Client: The target is the lysozyme inhibitor LprI N-terminal domain-containing protein from Helicobacter canis: MCIAKAGFYVLMCSLCSLRADVEFRSSWQGHYTHKAHKDYTIAIKSCANNLCTLIITKDTKDSTPKLIYQATLRLLDYTRAEVDSACDFALETHLLESSELQIPLHLAITKNTCLQEAPLQVSPHPNKKSNMWERVVVYPSFDCAKARTNNERSICTSTSLTTPLQDIVLNDIYALLLQSLPKQARKSLKASQKQWLSELMLCDGDEQCIAQGYKARIFELENLYASYL

The starting nanobody, numbered sequentially along its chain, is: QVKLEESGGGLVQAGGSLRLSCAASGSLFLLKSMGWFRQAPGKEREFVADIGVFSGKTYYADSVKGRFTIYRDNYKNTVYLQMNSLKPEDTAVYYCNAVFRISGVQYWGQGTQVTVSS

This is the structural model for those sequences.
């Protein structure tokens, strides 16, 4: 395991788990529900350093949702995660539907000795969509409670997953590029990102305009990475 | 450019095993999939196996199902092909392949020779 001082980041190294941390969170962060257990919610949030906060709640008629379980979730890769505890609770992501971003939108419970609740038992037949928890909210790269621009508010209130997913993916690619590029290219990247954000502001909350801008920028950033490696 | 470096090829007797490795020069985050193709002399390059970076889903050519296993190591940015019960007809140059997530652009390694003797 690579360990770095506070305020200094780990060098790009193929063995370092910190690099995988950034790349994994876009596959996990969000809010999941299940058709057969609509009063339960699985939330995965605050992902950093391969660790996320797992929160499971149950809706109640008369009050705030009841907390059922809270744990530290350790991301093992793009598809597997386990709680960091003495009992077993494990999750697996599934990419059941093709999309241009190739990000999983379904979740199966694969181990559970931590919880007794019947809805939270191991998912039967995890290859069937109906037996899985569906990602119904994607948390973007920014705090929606602090959204200030019309674009940010549009992303946070979107009824589709498109723009929040684009935002977290774009910002993960941007972070990867900052870690990967030489100093001069990093300066150019930061300047072009600032300019791109200024141009995106012209969308003024129009979700289709925002989605098209994100799509084009994600393509540009991937090509930049490919040219430098 | 993405660099893909294959290793693990060599000479082996029929019934034997080899493990091929393909290391990518960078994060797998921008890849949709990595996999293996092979080309025997006088033949067209053919698909062997593929693994989705984000899905983890594996696909195999019918000719290798049950004998070959593809898997990945997220810490090393490496994909492996475990080849068991090798046959003379598995003799080929094996090429690593990677597909970029958004553009779909494909990248290829230089290949590693696998020779299975009778």
């Amino acid at each position: 395991m690579c360990i770095a001082k506070a305020g200094f980041y780990v060098l790009m190294c193929s063995l370092c788990s910190l690099r995988a941390d950034v790349e994994f969170r876009s596959s996990w962060q969000g809010h999941y529900t299940h058709k057969a257990h609509k009063d339960y919610t699985i939330a995965i949030k605050s992902c950093a350093n391969n660790l996320c906060t797992l929160i499971i709640t149950k809706d109640t008629k008369d009050s705030t949702p009841k907390l059922i379980y809270q744990a530290t979730l350790r991301l093992l890769d793009y598809t597997r995660a386990e709680v960091d505890s003495a009992c077993d609770f494990a999750l697996e992501t599934h990419l059941l539907e093709s999309s241009e971003l190739q990000i999983p939108l379904h979740l199966a419970i694969t181990k559970n000795t931590c919880l007794q609740e019947a809805p939270l038992q191991v998912s039967p037949h995890p290859n069937k969509k109906s037996n899985m928890w569906e990602r119904v909210v994607v948390y973007p790269s920014f705090d929606c409670a602090k959204a200030r621009t019309n674009n940010e508010r549009s992303i946070c209130t979107s009824t589709s997953l498109t723009t929040p997913l684009q935002d977290i993916v774009l910002n993960d690619i941007y972070a990867l590029l900052l870690q990967s590029l030489p100093k001069q290219a990093r300066k150019s990247l930061k300047a072009s990102q600032k300019q791109w954000l200024s141009e995106l502001m012209l969308c003024d909350g129009d979700e289709q305009c925002i989605a098209q801008g994100y799509k084009a920028r994600i393509f540009e950033l991937e090509n930049l990475y490919a040219s430098y490696l | 450019q993405v660099k893909l470096e294959e290793s693990g090829g060599g000479l082996v007797q029929a019934g034997g095993s080899l493990r091929l490795s393909c290391a990518a020069s960078g994060s797998l985050f921008l890849l949709k999939s990595m996999g293996w193709f092979r080309q025997a002399p006088g033949k067209e390059r053919e698909f062997v196996a593929d693994i989705g970076v984000f899905s983890g889903k594996t696909y195999y050519a019918d000719s290798v199902k049950g004998r070959f296993t593809i898997y990945r190591d997220n810490y090393k940015n490496t994909v492996y092909l475990q080849m068991n019960s090798l046959k003379p007809e598995d003799t080929a140059v094996y090429y690593c392949n990677a597909v970029f997530r958004i553009s779909g652009v494909q990248y290829w390694g230089q290949g590693t020779q696998v020779t299975v003797s009778s």

Consultant: All structures and binding effects here are computed predictions, not measurements.

Client: The first trial is S27Q+R101L. In CDR1, S27 hydrogen-bonds to target E23 and Y225 and touches L176. In CDR3, R101 meets target L101, Q102 and E222. What happens?

Consultant: The pair is predicted to weaken binding greatly, and no reliable pose emerges. Leucine cannot make arginine's side-chain hydrogen bond, and glutamine needs more room than serine, but either could be responsible. The starting design remains the running best.

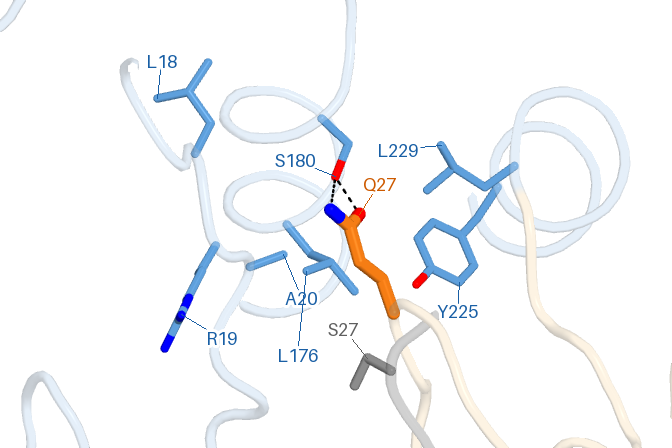
S27Q near target L176 and Y225, with the old side chain gray, the new one orange and target residues blue. Throughout, dashed lines are the polar contacts of just the one model drawn; some don't hold up in repeat predictions, and the text doesn't count them.

Client: What about S27Y+F29L+F54L+S55L? Besides S27, this changes F29, which lies against target E23, D172 and I173, and CDR2 residues F54, against Y78, I103 and P104, and S55, against L95.

Consultant: Predicted affinity decreases sharply, leaving no trustworthy binding mode. Removing two aromatic rings while enlarging two serines may spoil the fit in both loops.

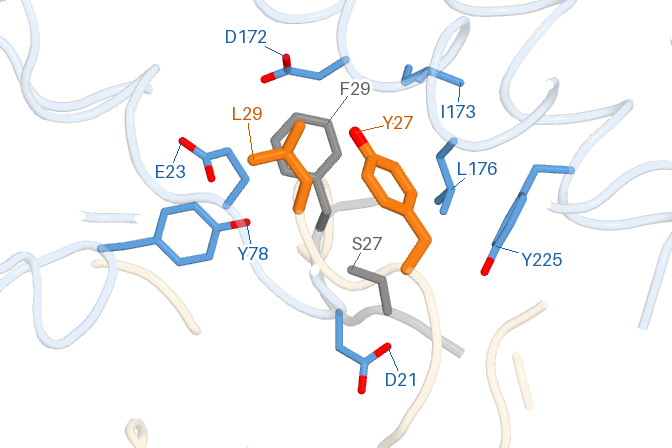
F29L and S27Y near target E23, Y78, D172, I173 and Y225.

Client: And V53D alone? That CDR2 valine rests on target Y78.

Consultant: It is predicted to bind worse, with no dependable pose. A carboxylate is costly to shield from water, so it probably suits the tyrosine ring less well than valine does.

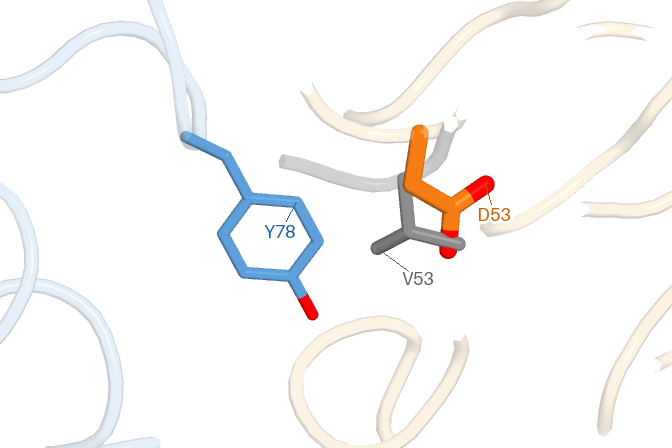
V53D beside target Y78.

Client: How does S55F fare, replacing the serine that touches target L95?

Consultant: It is predicted to be deleterious. The ring reaches target T79, T93, H94, L95 and P104, while binder I102 loses target F219. The added contacts do not explain the decline, but they show that touching more surface need not help.

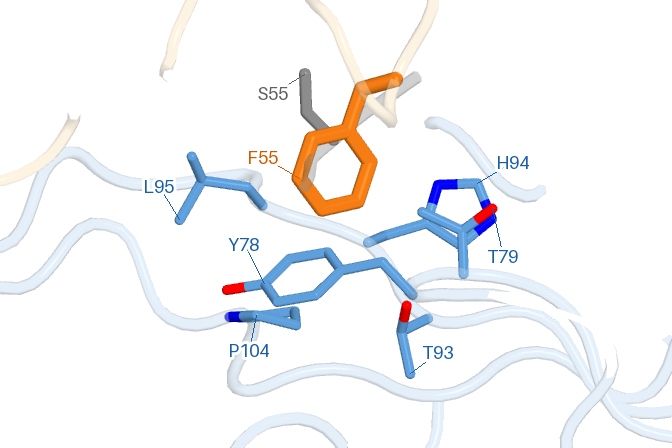
S55F among target T79, T93, H94, L95 and P104.

Client: Next door is G56R. The glycine only grazes target T79.

Consultant: This mutation is predicted to strengthen binding and becomes the running best. The arginine forms a salt bridge with target E92 and hydrogen-bonds to T79, H94 and the backbone of T93. Its long, positively charged side chain likely satisfies a polar patch that glycine cannot reach.

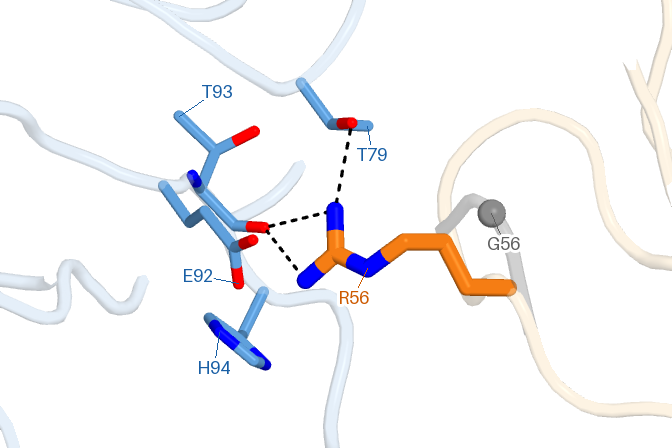
G56R with target T79, E92, T93 and H94.

Client: On that background, what does S27R+L28G+L30R+S103E do? S27 now hydrogen-bonds to target D21, Y78 and Y225. L28 holds target Y78, L30 nestles among I173, L176, E222 and Y225, and S103 touches F219 and hydrogen-bonds to E222.

Consultant: The variant is predicted to bind far worse and cannot be placed with confidence. Plausible causes include losing the leucine on target Y78, pushing a charge into a largely hydrophobic patch, and setting a glutamate beside target E222.

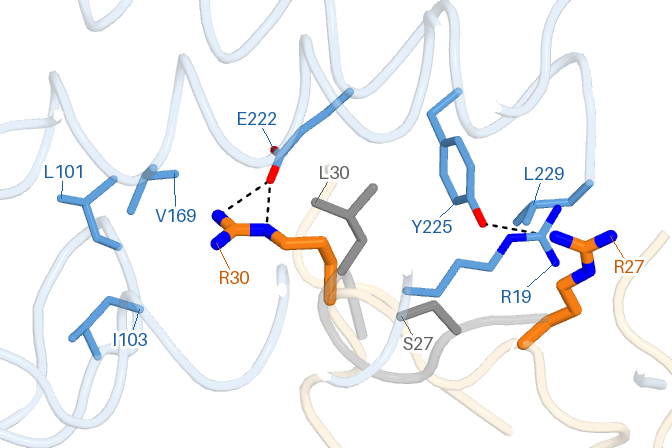
L30R and S27R with target R19, V169, E222 and Y225.

Client: Take L30I+S33T+R56G+I102F. L30 and R56 sit as described, S33 has no lasting contact, and I102 in CDR3 lies against target L101, I218, F219 and E222.

Consultant: Predicted affinity decreases. Binder F102 gives up target F219 and gains V169 and I173, but I30 keeps only target Y225, and G56 loses the whole polar network. Those losses could mask any benefit from the ring.

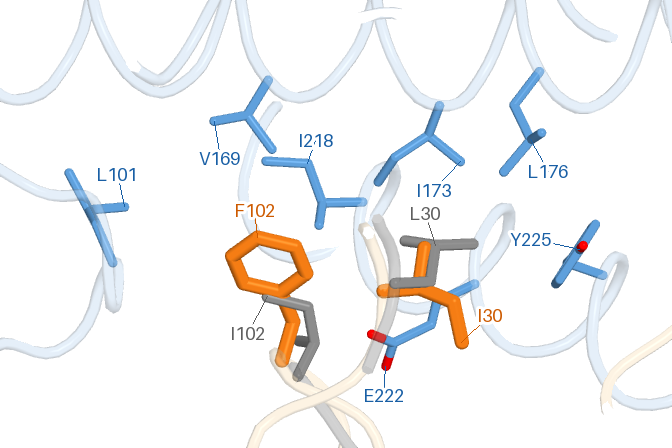
I102F and L30I among target L101, V169, I173, L176, I218 and Y225.

Client: What of S33T+M34I+R56G+I102V? Like S33, M34 makes no stable contact with the target, while R56 and I102 have the partners just mentioned.

Consultant: The set is predicted to weaken binding. The arginine's network disappears again, and the shorter V102 retains target F219 and E222 but misses L101 and I218. Undoing G56R could be explanation enough, so valine's share is uncertain.

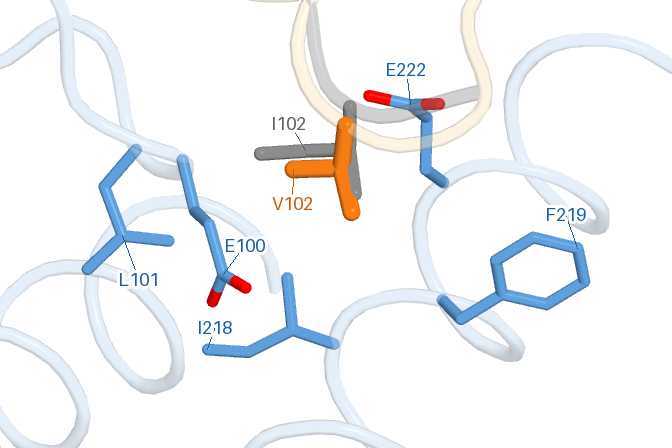
I102V near target L101, I218, F219 and E222.

Client: How about F54V+F100Y? F54 contacts target Y78 and P104, and F100 in CDR3 contacts E222, Y225 and A226.

Consultant: This is predicted to be strongly deleterious. Both new residues keep those partners, and V54 adds target L95, so the contacts hardly account for so large a drop. Binder R101 does lose its backbone hydrogen bond to target E222, which may signal a shifted CDR3.

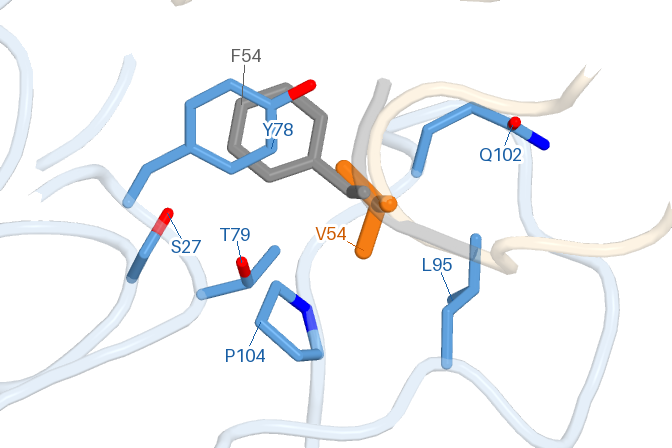
F54V beside target Y78, L95 and P104.

Client: Consider I102F+V105R. I102 still meets target L101, I218, F219 and E222, and V105 has no persistent contact.

Consultant: Predicted affinity increases, making this the running best. F102 again trades target F219 for V169 and I173 and keeps its backbone hydrogen bond to E222, while R105 just brushes target N223 and A226. The ring may fill the hydrophobic space between helices more fully, now with R56 intact, although the arginine at 105 could also contribute.

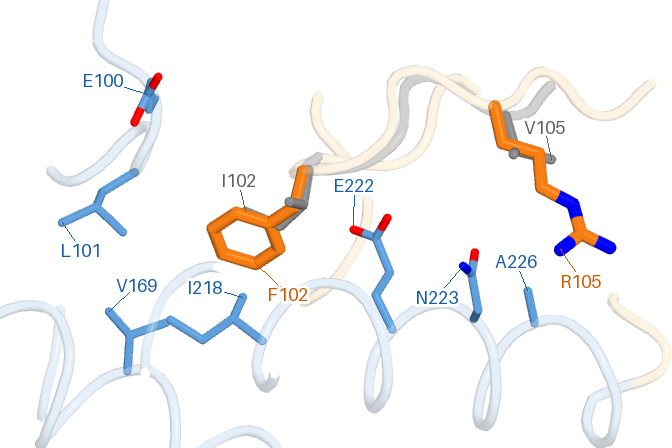
I102F and V105R with target L101, V169, I218, E222, N223 and A226.

Client: What follows from S27T+V99I? S27 hydrogen-bonds to target Y78, touches L176 and makes a backbone hydrogen bond to Y225. V99 has no regular partner on the target.

Consultant: The design is predicted to bind worse. T27 keeps target Y78 and L176 but loses the bond to Y225, and binder F29 slips off target L176. Threonine's extra methyl may nudge CDR1, or I99, which makes no steady target contact either, may act from within the nanobody.

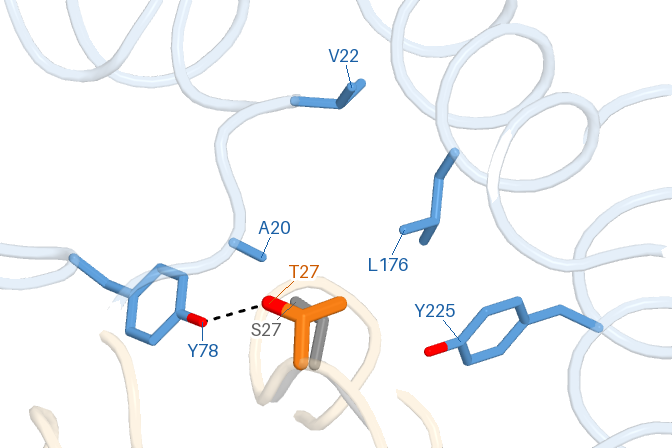
S27T near target Y78, L176 and Y225.

Client: And S27K+F54Y+K57L+R101T? S27 and F54 sit as before, K57 skims target L95 and L96, and R101 touches Q102 and hydrogen-bonds to E222 through its backbone.

Consultant: These mutations are predicted to weaken binding severely, and the pose becomes uncertain. All three loops change together, so no single cause stands out.

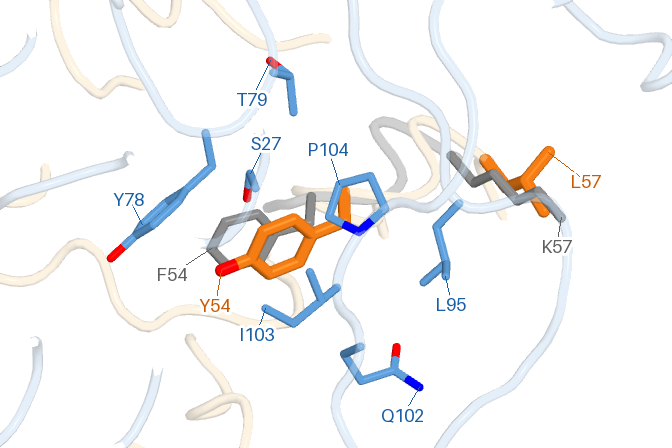
F54Y and K57L with target Y78, T79, L95 and P104.

Client: Suppose we have R56G+R105V. R56 bonds with target T79, E92, T93 and H94, and R105 lightly touches N223 and A226.

Consultant: That is predicted to be deleterious. Neither replacement holds a steady contact. What remains is the starting design with I102F, so the ring alone does not match the running best. The loss probably owes much to R56, whose predicted benefit appears when it is introduced alone.

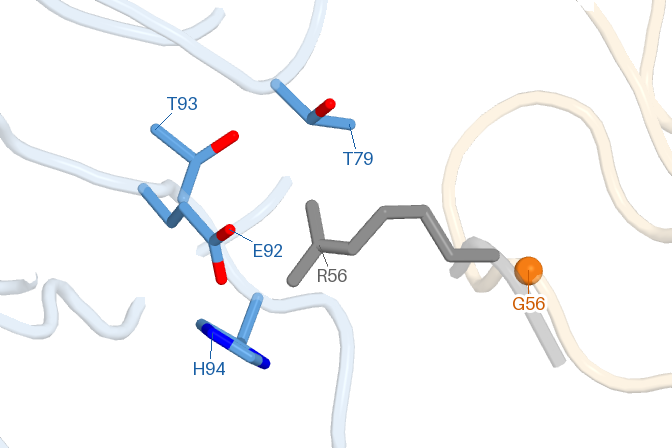
R56G with target T79, E92, T93 and H94.

Client: What about F29R+L30I+R101F+F102V? F29 now lies against target F24, D172, I173 and L176. L30 covers target I173, L176, E222 and Y225, R101 meets Q102 and E222, and F102 sits among L101, V169, I173, I218 and E222.

Consultant: Predicted affinity decreases steeply, with no credible pose. The set alters much of the hydrophobic center of the interface, and a charge at binder position 29 and a smaller residue at 102 could both undermine it.

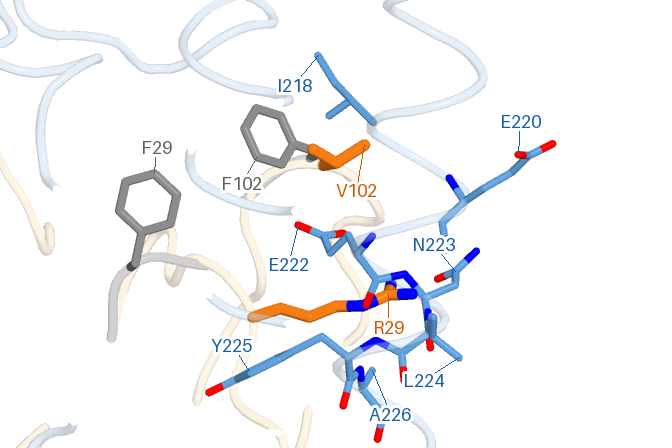
F102V and F29R, with the variant overlaid on the earlier design's pose, shown with target I218, E222, N223 and Y225.

Client: How does S33T+M34I+Y59H+S103R do? S33, M34 and Y59 have no consistent target contacts. S103 touches target F219 and hydrogen-bonds to E222 through both backbone and side chain.

Consultant: It is predicted to bind better and becomes the running best. R103 keeps target F219 and the backbone bond to E222 but loses the side-chain bond, and the other three still make no steady contact. The contacts do not explain the gain. Positive charge near target E222 or subtle changes in loop support might help, but no mutation can take the credit alone.

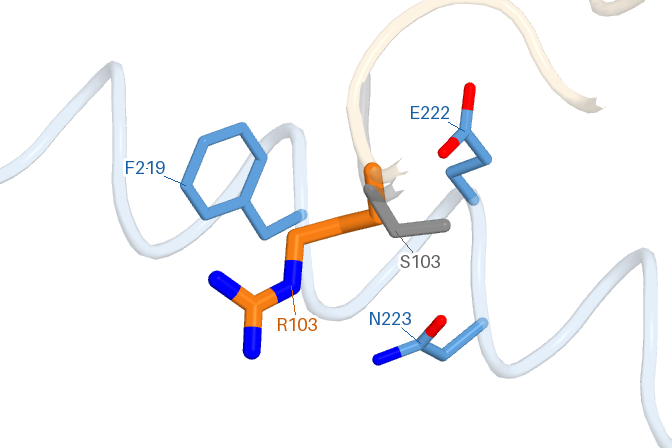
S103R near target F219, E222 and N223.

Client: What happens with L28F+F29M+F100R+R101Y? L28 holds target Y78, F29 touches F24 and D172, F100 rests on E222 and A226, and R101 hydrogen-bonds to Q102 and E222.

Consultant: The combination is predicted to be highly deleterious, and no convincing pose remains. Replacing four contact residues in CDR1 and CDR3 probably disrupts the fit, even with a new arginine at a position that faces target E222.

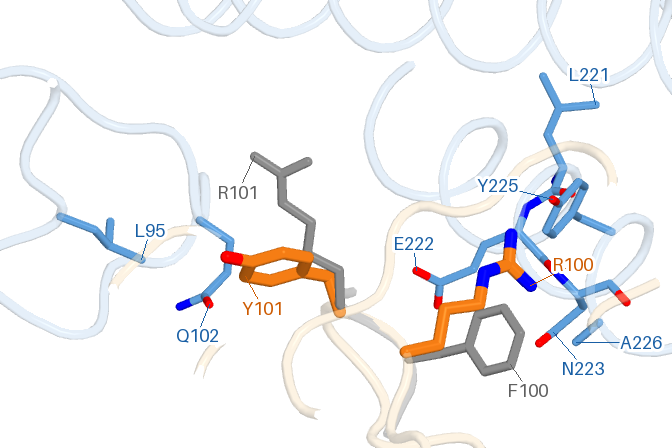
R101Y and F100R, with the variant overlaid on the earlier design's pose, shown with target Q102, E222, Y225 and A226.

Client: Which design is best overall?

Consultant: The one carrying S33T+M34I+G56R+Y59H+I102F+S103R+V105R. It is predicted to bind far better than the start, with a confidently modelled interface. Its sequence is: QVKLEESGGGLVQAGGSLRLSCAASGSLFLLKTIGWFRQAPGKEREFVADIGVFSRKTHYADSVKGRFTIYRDNYKNTVYLQMNSLKPEDTAVYYCNAVFRFRGRQYWGQGTQVTVSS

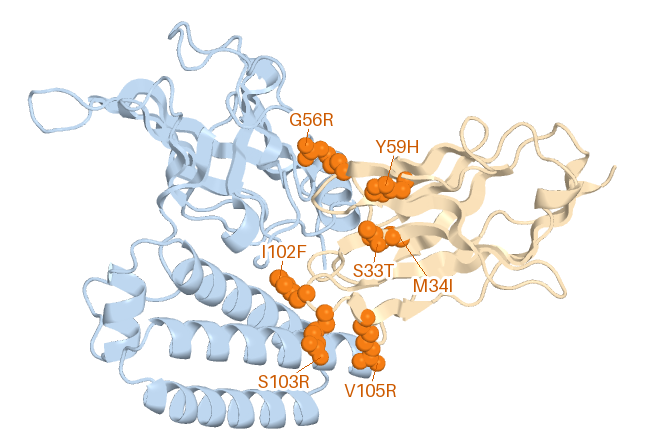
The whole final complex, with the target pale blue, the binder pale orange and side chains that differ from the start as orange spheres.

Client: So what does this target want from a binder?

Consultant: The predictions most clearly favor arginine at binder position 56, pairing with target E92 and hydrogen-bonding to T79, T93 and H94. They also favor keeping a hydrophobic surface: binder L28, V53 and F54 around target Y78, F29 against F24 and D172, L30 against I173, L176 and Y225, and F100 against E222 and A226.

In CDR3, the favored design has a bulky hydrophobic residue at 102 near target V169 and I218, and backbone hydrogen bonds from positions 101 to 103 to target E222. Phenylalanine at 102 and arginines at 103 and 105 improve the predictions only as parts of combinations.

The predictions argue against aspartate at binder position 53 and phenylalanine at 55. They also favor leaving the small S27 and the long, polar R101 in place, since every variant replacing either is predicted to bind worse, though always with other mutations present.